# A minibinder against an HTH HARE-type domain

The target, an HTH HARE-type domain-containing protein from Candidatus Woykebacteria: MARRAKIPIGEKHVSRAIKTKGGRASLEEITQHIWQYYPTLVRPEVPELYYGAFRVLKDRVSGILTRQKGGSFRNVSGKWEEIKQGGRS

The starting design, a 91-residue minibinder: MTDEEISAEIVRLSLQNKPDEAYKLASKLPDAKDDIFGMIMQLVSIRNDKEKIEKAIKVHEKLLKTKKDFSKEFRIFLKQAIKVLKEKLAQ

This is the structural model for those sequences.
Amino acid sequence: MARRAKIPIGEKHVSRAIKTKGGRASLEEITQHIWQYYPTLVRPEVPELYYGAFRVLKDRVSGILTRQKGGSFRNVSGKWEEIKQGGRS
Amino acid sequence: MTDEEISAEIVRLSLQNKPDEAYKLASKLPDAKDDIFGMIMQLVSIRNDKEKIEKAIKVHEKLLKTKKDFSKEFRIFLKQAIKVLKEKLAQ
Repeated sequence: MARRAKIPIGEKHVSRAIKTKGGRASLEEITQHIWQYYPTLVRPEVPELYYGAFRVLKDRVSGILTRQKGGSFRNVSGKWEEIKQGGRS
Repeated sequence: MTDEEISAEIVRLSLQNKPDEAYKLASKLPDAKDDIFGMIMQLVSIRNDKEKIEKAIKVHEKLLKTKKDFSKEFRIFLKQAIKVLKEKLAQ
């Protein structure tokens, strides 16, 4: 799917967002971080197309988190945290 | 607070470079929050640039005129954003 190839974010972007928020972050906070710090990857080129685009990113972040739930990430009371497994320092 | 008051305050907080407070308040508008979330950092970024504020007003006006499938909450947000941005220009 060409659309998937055009939003090249993954587990490392989610991990950075959680770390930046002090080790715990909601889905919305993770998405906000990625929207803020990776605009060329995730925002449309013109503001007229921003409508709906944040939701698309949020859905992508949610997919990354849920695919890795119990592996790289866990949800505690509505906030996502990294699971320490060594090799992430 | 009414949806109008909440929306206006979100825009004002963004224009004051207080995005975390704006995000928290936007959570009170569940039908529009994701679209509002997408616009908060834009509003922060233009807060000190009159030309970009003028452009943002026109973008919001165009969205209201051309798109009919927005939630009621998001249409209210767009109207309040236009109002508050115009007030900011008048300062």

The site is almost entirely helical. The target offers aromatic surface at W35, Y50, Y51 and F54, with P47 and G52 alongside, and polar groups at E28, Q32, Q36, R43, E48, R55 and K58. The binder lays helix 3 across it, with its D34 forming salt bridges to target R55 and K58, while helices 2 and 4 and a loop supply flanking contacts.

All structures and binding effects here are computed, not measured. Each variant is built on and compared with the best design so far, the reference. Substitutions always refer to the binder.

## Helix 4 and the following loop

K62->F/K67->M is predicted to bind more weakly than the reference, here the starting design. K62, on helix 4, lies against target E48, and K67, in the loop, grazes target Y51. The variant cannot be placed reliably. Removing positive charge near an acid may contribute, but the two substitutions cannot be separated.

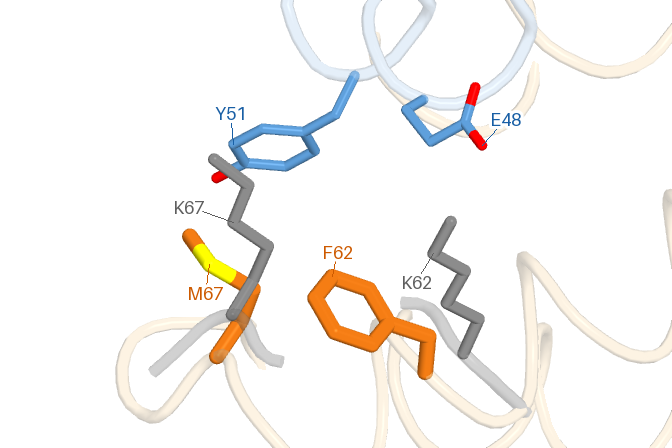
K62->F/K67->M beside target E48 and Y51, with old side chains gray, new ones orange and target residues blue. Dashes in these pictures mark polar contacts in a single prediction; the discussion ignores those that don't recur across predictions.

According to the prediction, D69->F binds about as well as the reference. Aspartate and phenylalanine both only brush target Y51, so this loop position seems poorly placed to exploit a ring. The reference stays.

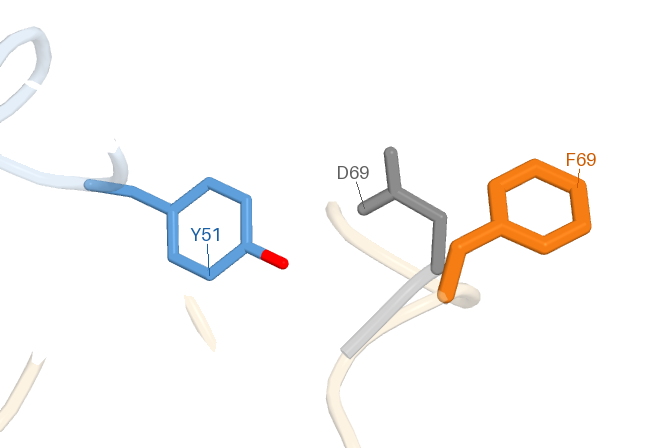
D69->F near target Y51.

## Helices 3 and 4 along the site

Next comes M41->E/K62->E, which leaves predicted binding about unchanged and is not kept. On helix 3, position 41 trades packing against target Q36 for packing against target W35 and R43. E62 lets go of target E48, as like charges might. The binder also loses G38's backbone hydrogen bond to target W35 and V59's contact with target P47, so gains and losses may cancel.

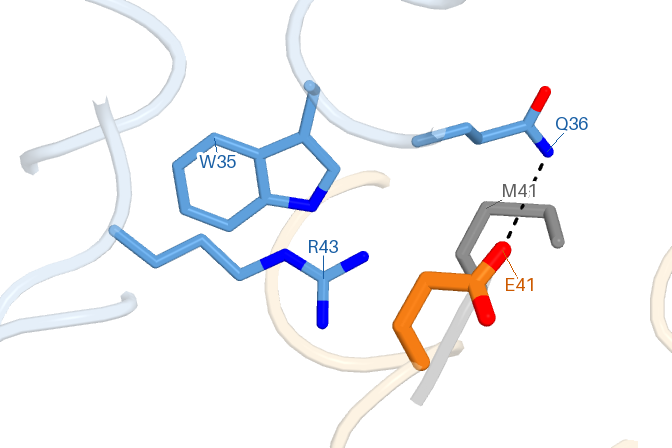
M41->E with target W35, Q36 and R43.

Per the model, Q42->W probably does little to affinity. The helix 3 glutamine just reaches target P47, whereas the indole rests on both P47 and Y50. However, binder V59 loses its own contact with that proline, which may offset the gain. The reference is unchanged.

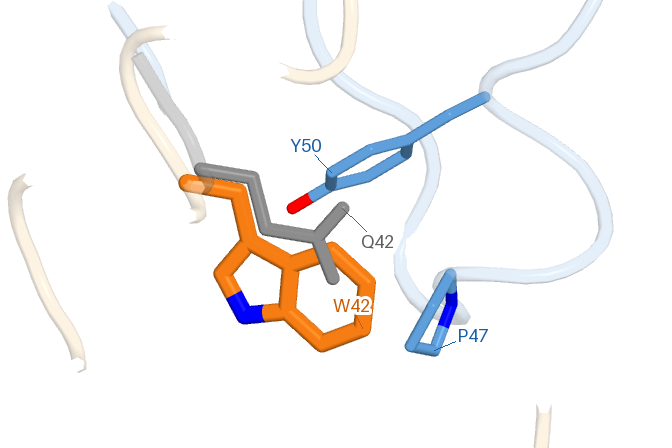
Q42->W against target P47 and Y50.

L63->I comes out stronger than the reference in the prediction. The helix 4 leucine only skims target E48, while isoleucine packs against both E48 and Y51, and binder K33 gains packing with target E28. The side chains are the same size, so the benefit likely comes from shape, with earlier branching putting carbon where the target can meet it. This becomes the reference.

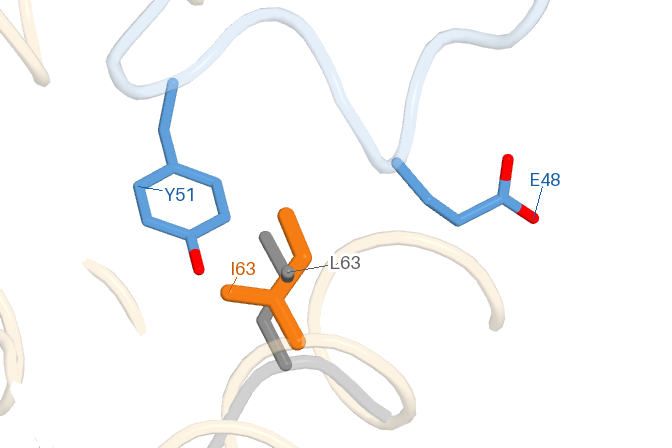
L63->I with target E48 and Y51.

The S45->D variant is predicted to bind worse. The serine, on helix 3, has no lasting contact, and aspartate makes a salt bridge to target R43. Elsewhere, binder D35 loses its packing on target Y51, and binder M39 on target Y50. An exposed ion pair may be poor payment for that aromatic contact, and serine stays.

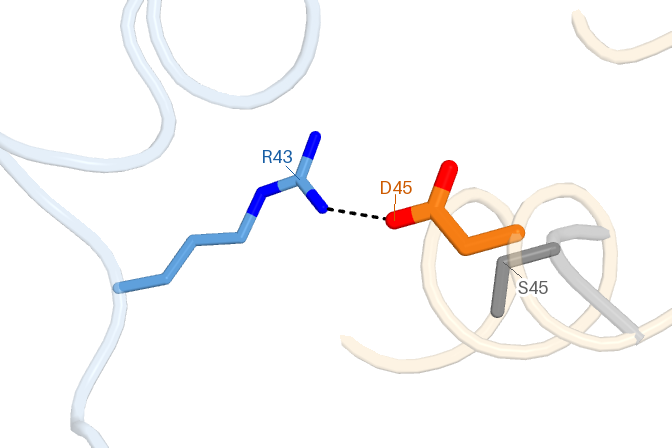
S45->D beside target R43.

Now take G38->D/D69->F: it hurts predicted binding badly, gives no dependable complex and is dropped. G38, on helix 3, sits just off target W35, Y50 and F54. Since D69->F alone was neutral on the earlier reference, suspicion falls on the aspartate, which would push bulk and charge into a tight aromatic space.

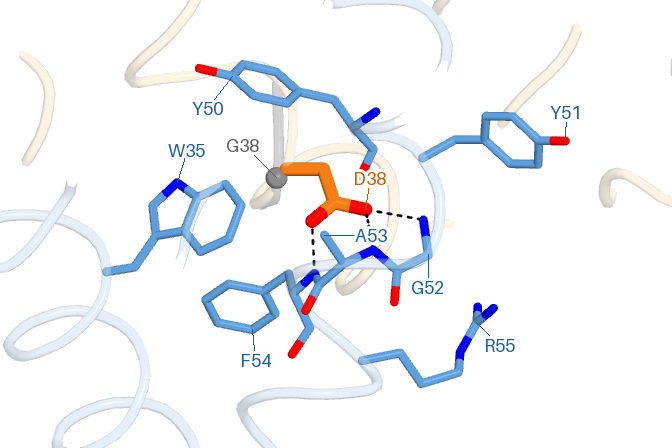
G38->D among target W35, Y50, Y51, G52, A53, F54 and R55.

## Around target F54 and Y51

Per the model, Y23->F/F37->K probably raises affinity by a large margin. On helix 2, Y23 packs against target Q32, and F23 keeps that contact while adding target F54. On helix 3, F37 rests on target E28 and F54; lysine still lies along F54 but now forms a salt bridge with E28, as binder K33 loses its packing there. Both look chemically apt, with a less polar ring against an aromatic and an amine against an acid, though their shares are unresolved. The pair enters the reference.

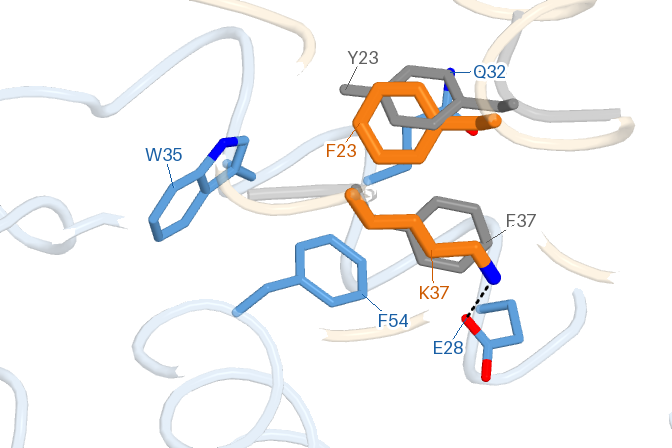
Y23->F/F37->K with target E28, Q32, W35 and F54.

D35->Y is computed to be far weaker than this reference. The helix 3 aspartate packs on target Y51, and tyrosine extends the contact to target G52. But binder Q42 comes away from target P47, and binder K62 from target E48, suggesting that the ring disturbs the seating elsewhere. The variant is set aside.

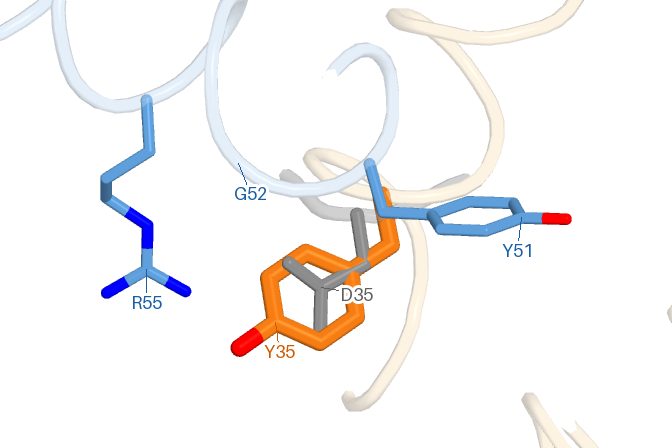
D35->Y near target Y51, G52 and R55.

The prediction has Q42->K/K67->L binding much worse, so it is not adopted. In this reference Q42 packs against target P47 and Y50, while lysine holds only Y50. Neither residue at 67 keeps a contact. The lost proline contact is the visible cost, though an indirect effect from the loop cannot be excluded.

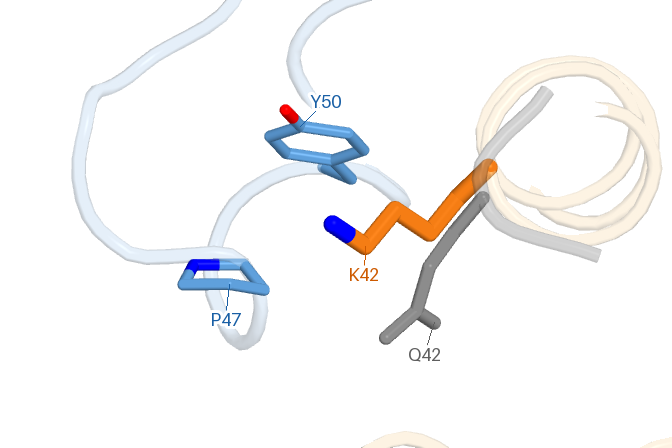
Q42->K with target P47 and Y50.

Consider Q42->Y/I63->L, which weakens predicted binding. Y42 covers target P47 and Y50 just as glutamine does, but leucine at 63 keeps only target E48 and gives up Y51. Binder D20, F23 and K37 gain contacts around target W35 and Q36, while binder M41 and K62 lose target R43 and E48, respectively. Undoing the isoleucine is a plausible cause, given its earlier benefit alone. The reference stands.

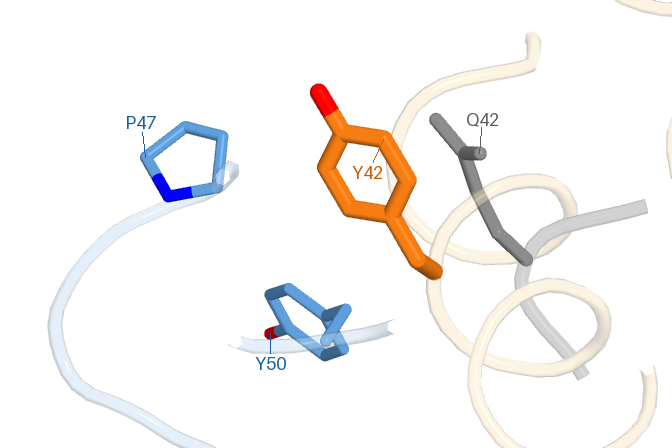
Q42->Y against target P47 and Y50.

Per the model, D31->E/D35->Y probably improves affinity. Tyrosine again extends position 35 from target Y51 onto G52, whose missing side chain leaves room for a ring, and this time the Q42 and K62 contacts survive. Loop position 31 makes no stable contact as either acid. Since D35->Y alone did much worse on the same reference, the tyrosine seems to depend on E31, but the contacts do not show why. Both are carried forward.

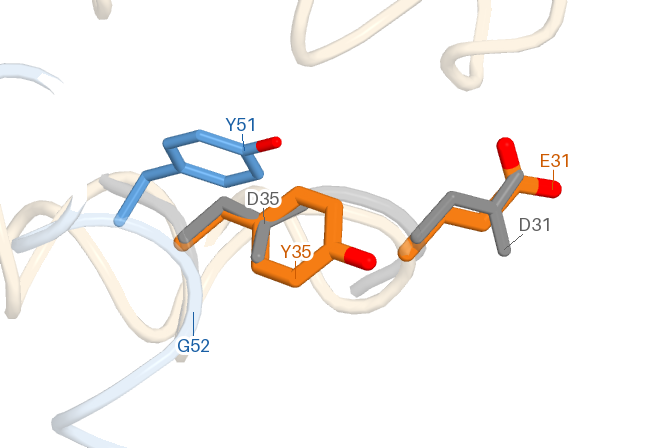
D31->E/D35->Y with target Y51 and G52.

## Helix 2 and the aromatic contacts

F23->Y/Y35->N is far weaker than the new reference by prediction, and is not kept. Y23 retains target Q32 but loses F54. N35 packs on target Y51 and hydrogen-bonds to its backbone, but no longer covers G52. Binder D20 loses its hydrogen bond to target Q32, and binder Q42 its contact with target P47. New polar links, from binder K37 to target Q32 and binder K62 to target E48, apparently cannot compensate.

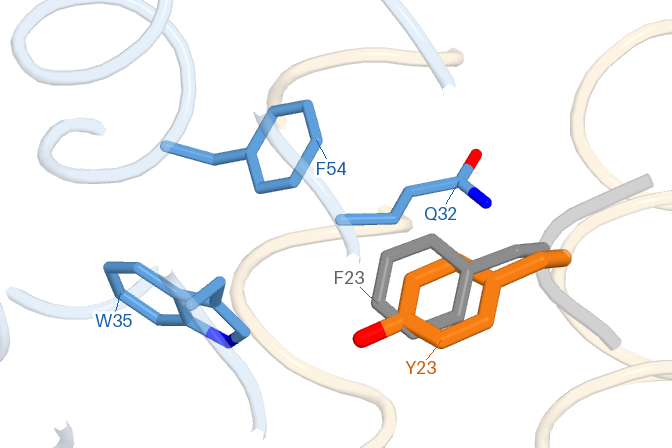
F23->Y with target Q32, W35 and F54.

According to the prediction, M41->R/F74->L binds much worse, with no well-defined docking, and the reference holds. M41 lies against target Q36 and R43, and F74, on helix 5, against target Y51. Arginine would bring like charges together, and leucine would remove a ring from an aromatic contact. Either could be responsible.

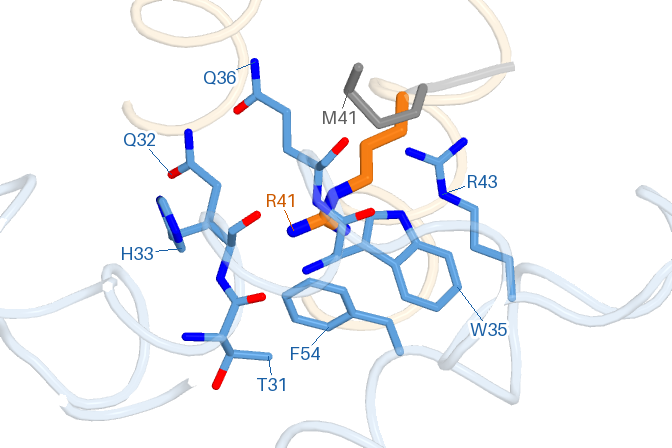
M41->R laid onto the earlier design's pose, among target T31, Q32, H33, W35, Q36, R43 and F54.

Then there is F23->H/F74->Y, which sharply reduces predicted binding and is discarded. The phenylalanines pack on target Q32 and F54, and on target Y51, respectively. Both replacements remain aromatic but add polar atoms, which may be costly to bury. With no trustworthy arrangement of the complex, neither can be singled out.

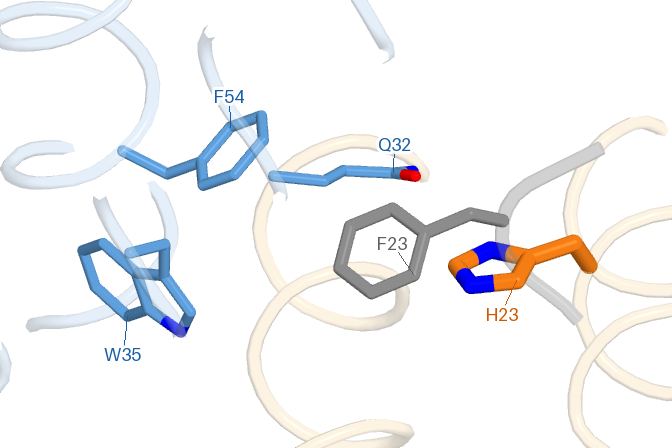
F23->H near target Q32, W35 and F54.

Per the model, F23->L probably lowers affinity greatly. The ring's packing on target Q32 and F54 gives way to an uncertain placement of the whole binder. This isolates position 23: hydrophobicity alone appears insufficient, and the reach and flat face of phenylalanine likely matter. F23 stays.

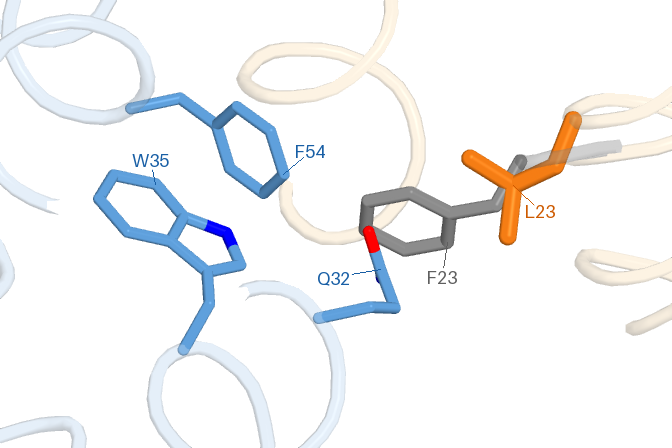
F23->L near target Q32, W35 and F54.

F23->M/Y35->S is likewise predicted to be far weaker, and is left behind. It removes the rings lying on target Q32 and F54 and on target Y51 and G52, and no convincing complex emerges. Flexible methionine and small serine may each fail to fill the space.

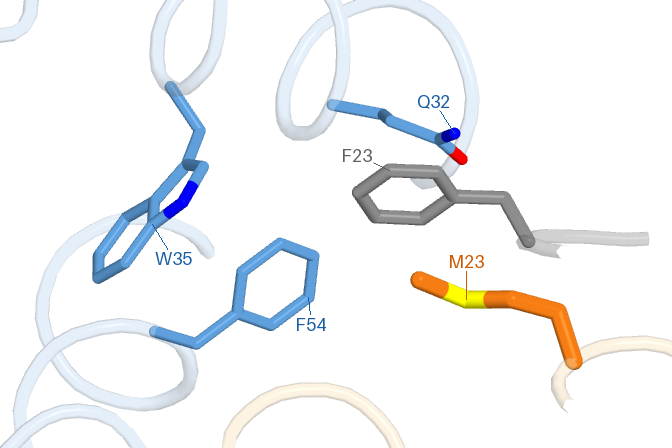
F23->M near target Q32, W35 and F54.

## Helix 3 and its neighbors

In the prediction, Y35->D/V59->Q binds much worse than the reference, which is retained. D35 hydrogen-bonds to the backbone of target G52 but loses the tyrosine's packing. On helix 4, V59 touches target P47 and E48, and glutamine keeps only P47. The binder also loses K33's salt bridge to target E28, M39's packing on target Y50 and K62's on target E48. The hydrogen bond seems a poor exchange for all this.

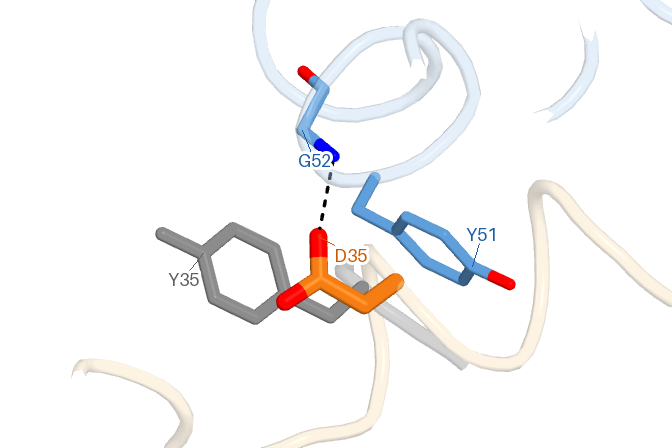
Y35->D with target Y51 and G52.

As for D34->M/M41->R, it severely weakens predicted binding and is not taken up. Although close to the like-charged target E28, D34 packs on target F54 and R55 and pairs with R55 and K58. Methionine cannot make those salt bridges, and arginine at 41 again risks repelling target R43. The variant has no secure binding mode, and the blame cannot be divided.

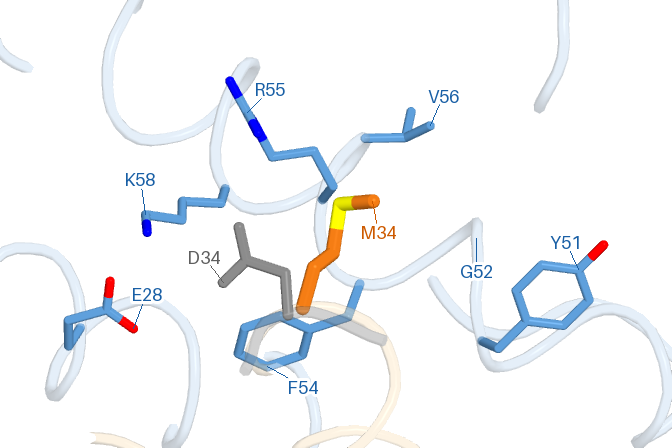
D34->M laid onto the earlier design's pose, with target E28, Y51, G52, F54, R55, V56 and K58.

## The complete interface

The best design carries Y23->F/D31->E/D35->Y/F37->K/L63->I. It is predicted to bind far better than the start, with a confidently modelled interface.

Its sequence is: MTDEEISAEIVRLSLQNKPDEAFKLASKLPEAKDYIKGMIMQLVSIRNDKEKIEKAIKVHEKILKTKKDFSKEFRIFLKQAIKVLKEKLAQ

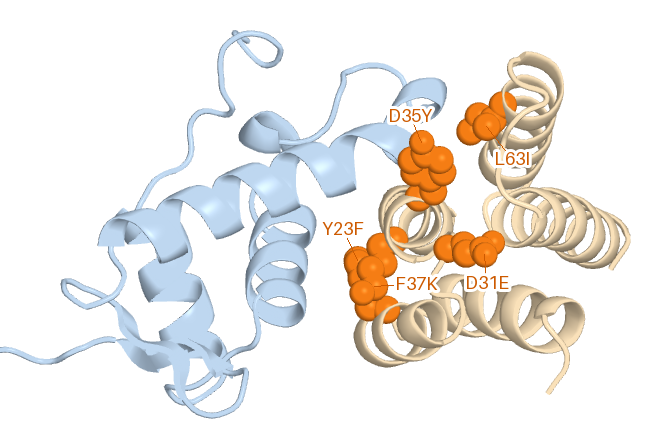
The final complex, with the target pale blue, the binder pale orange and side chains that differ from the start as orange spheres.

The predictions favor close packing on the target's aromatic residues. Binder position 23 wants phenylalanine against target F54 and Q32. Target Y51 is best covered by binder I63, F70, F74, M39 and Y35, with that tyrosine favored only in the company of E31. Binder Q42 and V59 cover target P47, and larger rings at 42 show no advantage.

Charge is favored where the side chain also packs: binder K37 pairs with target E28, and binder D34 with target R55 and K58, while both lie on target F54. The predictions argue for keeping glycine at 38 and for avoiding arginine at 41 and polar rings at 23 or 74, though these lessons come from paired substitutions. Above all, they disfavor gaining a salt bridge or hydrogen bond at the expense of packing on target Y50, Y51 or F54.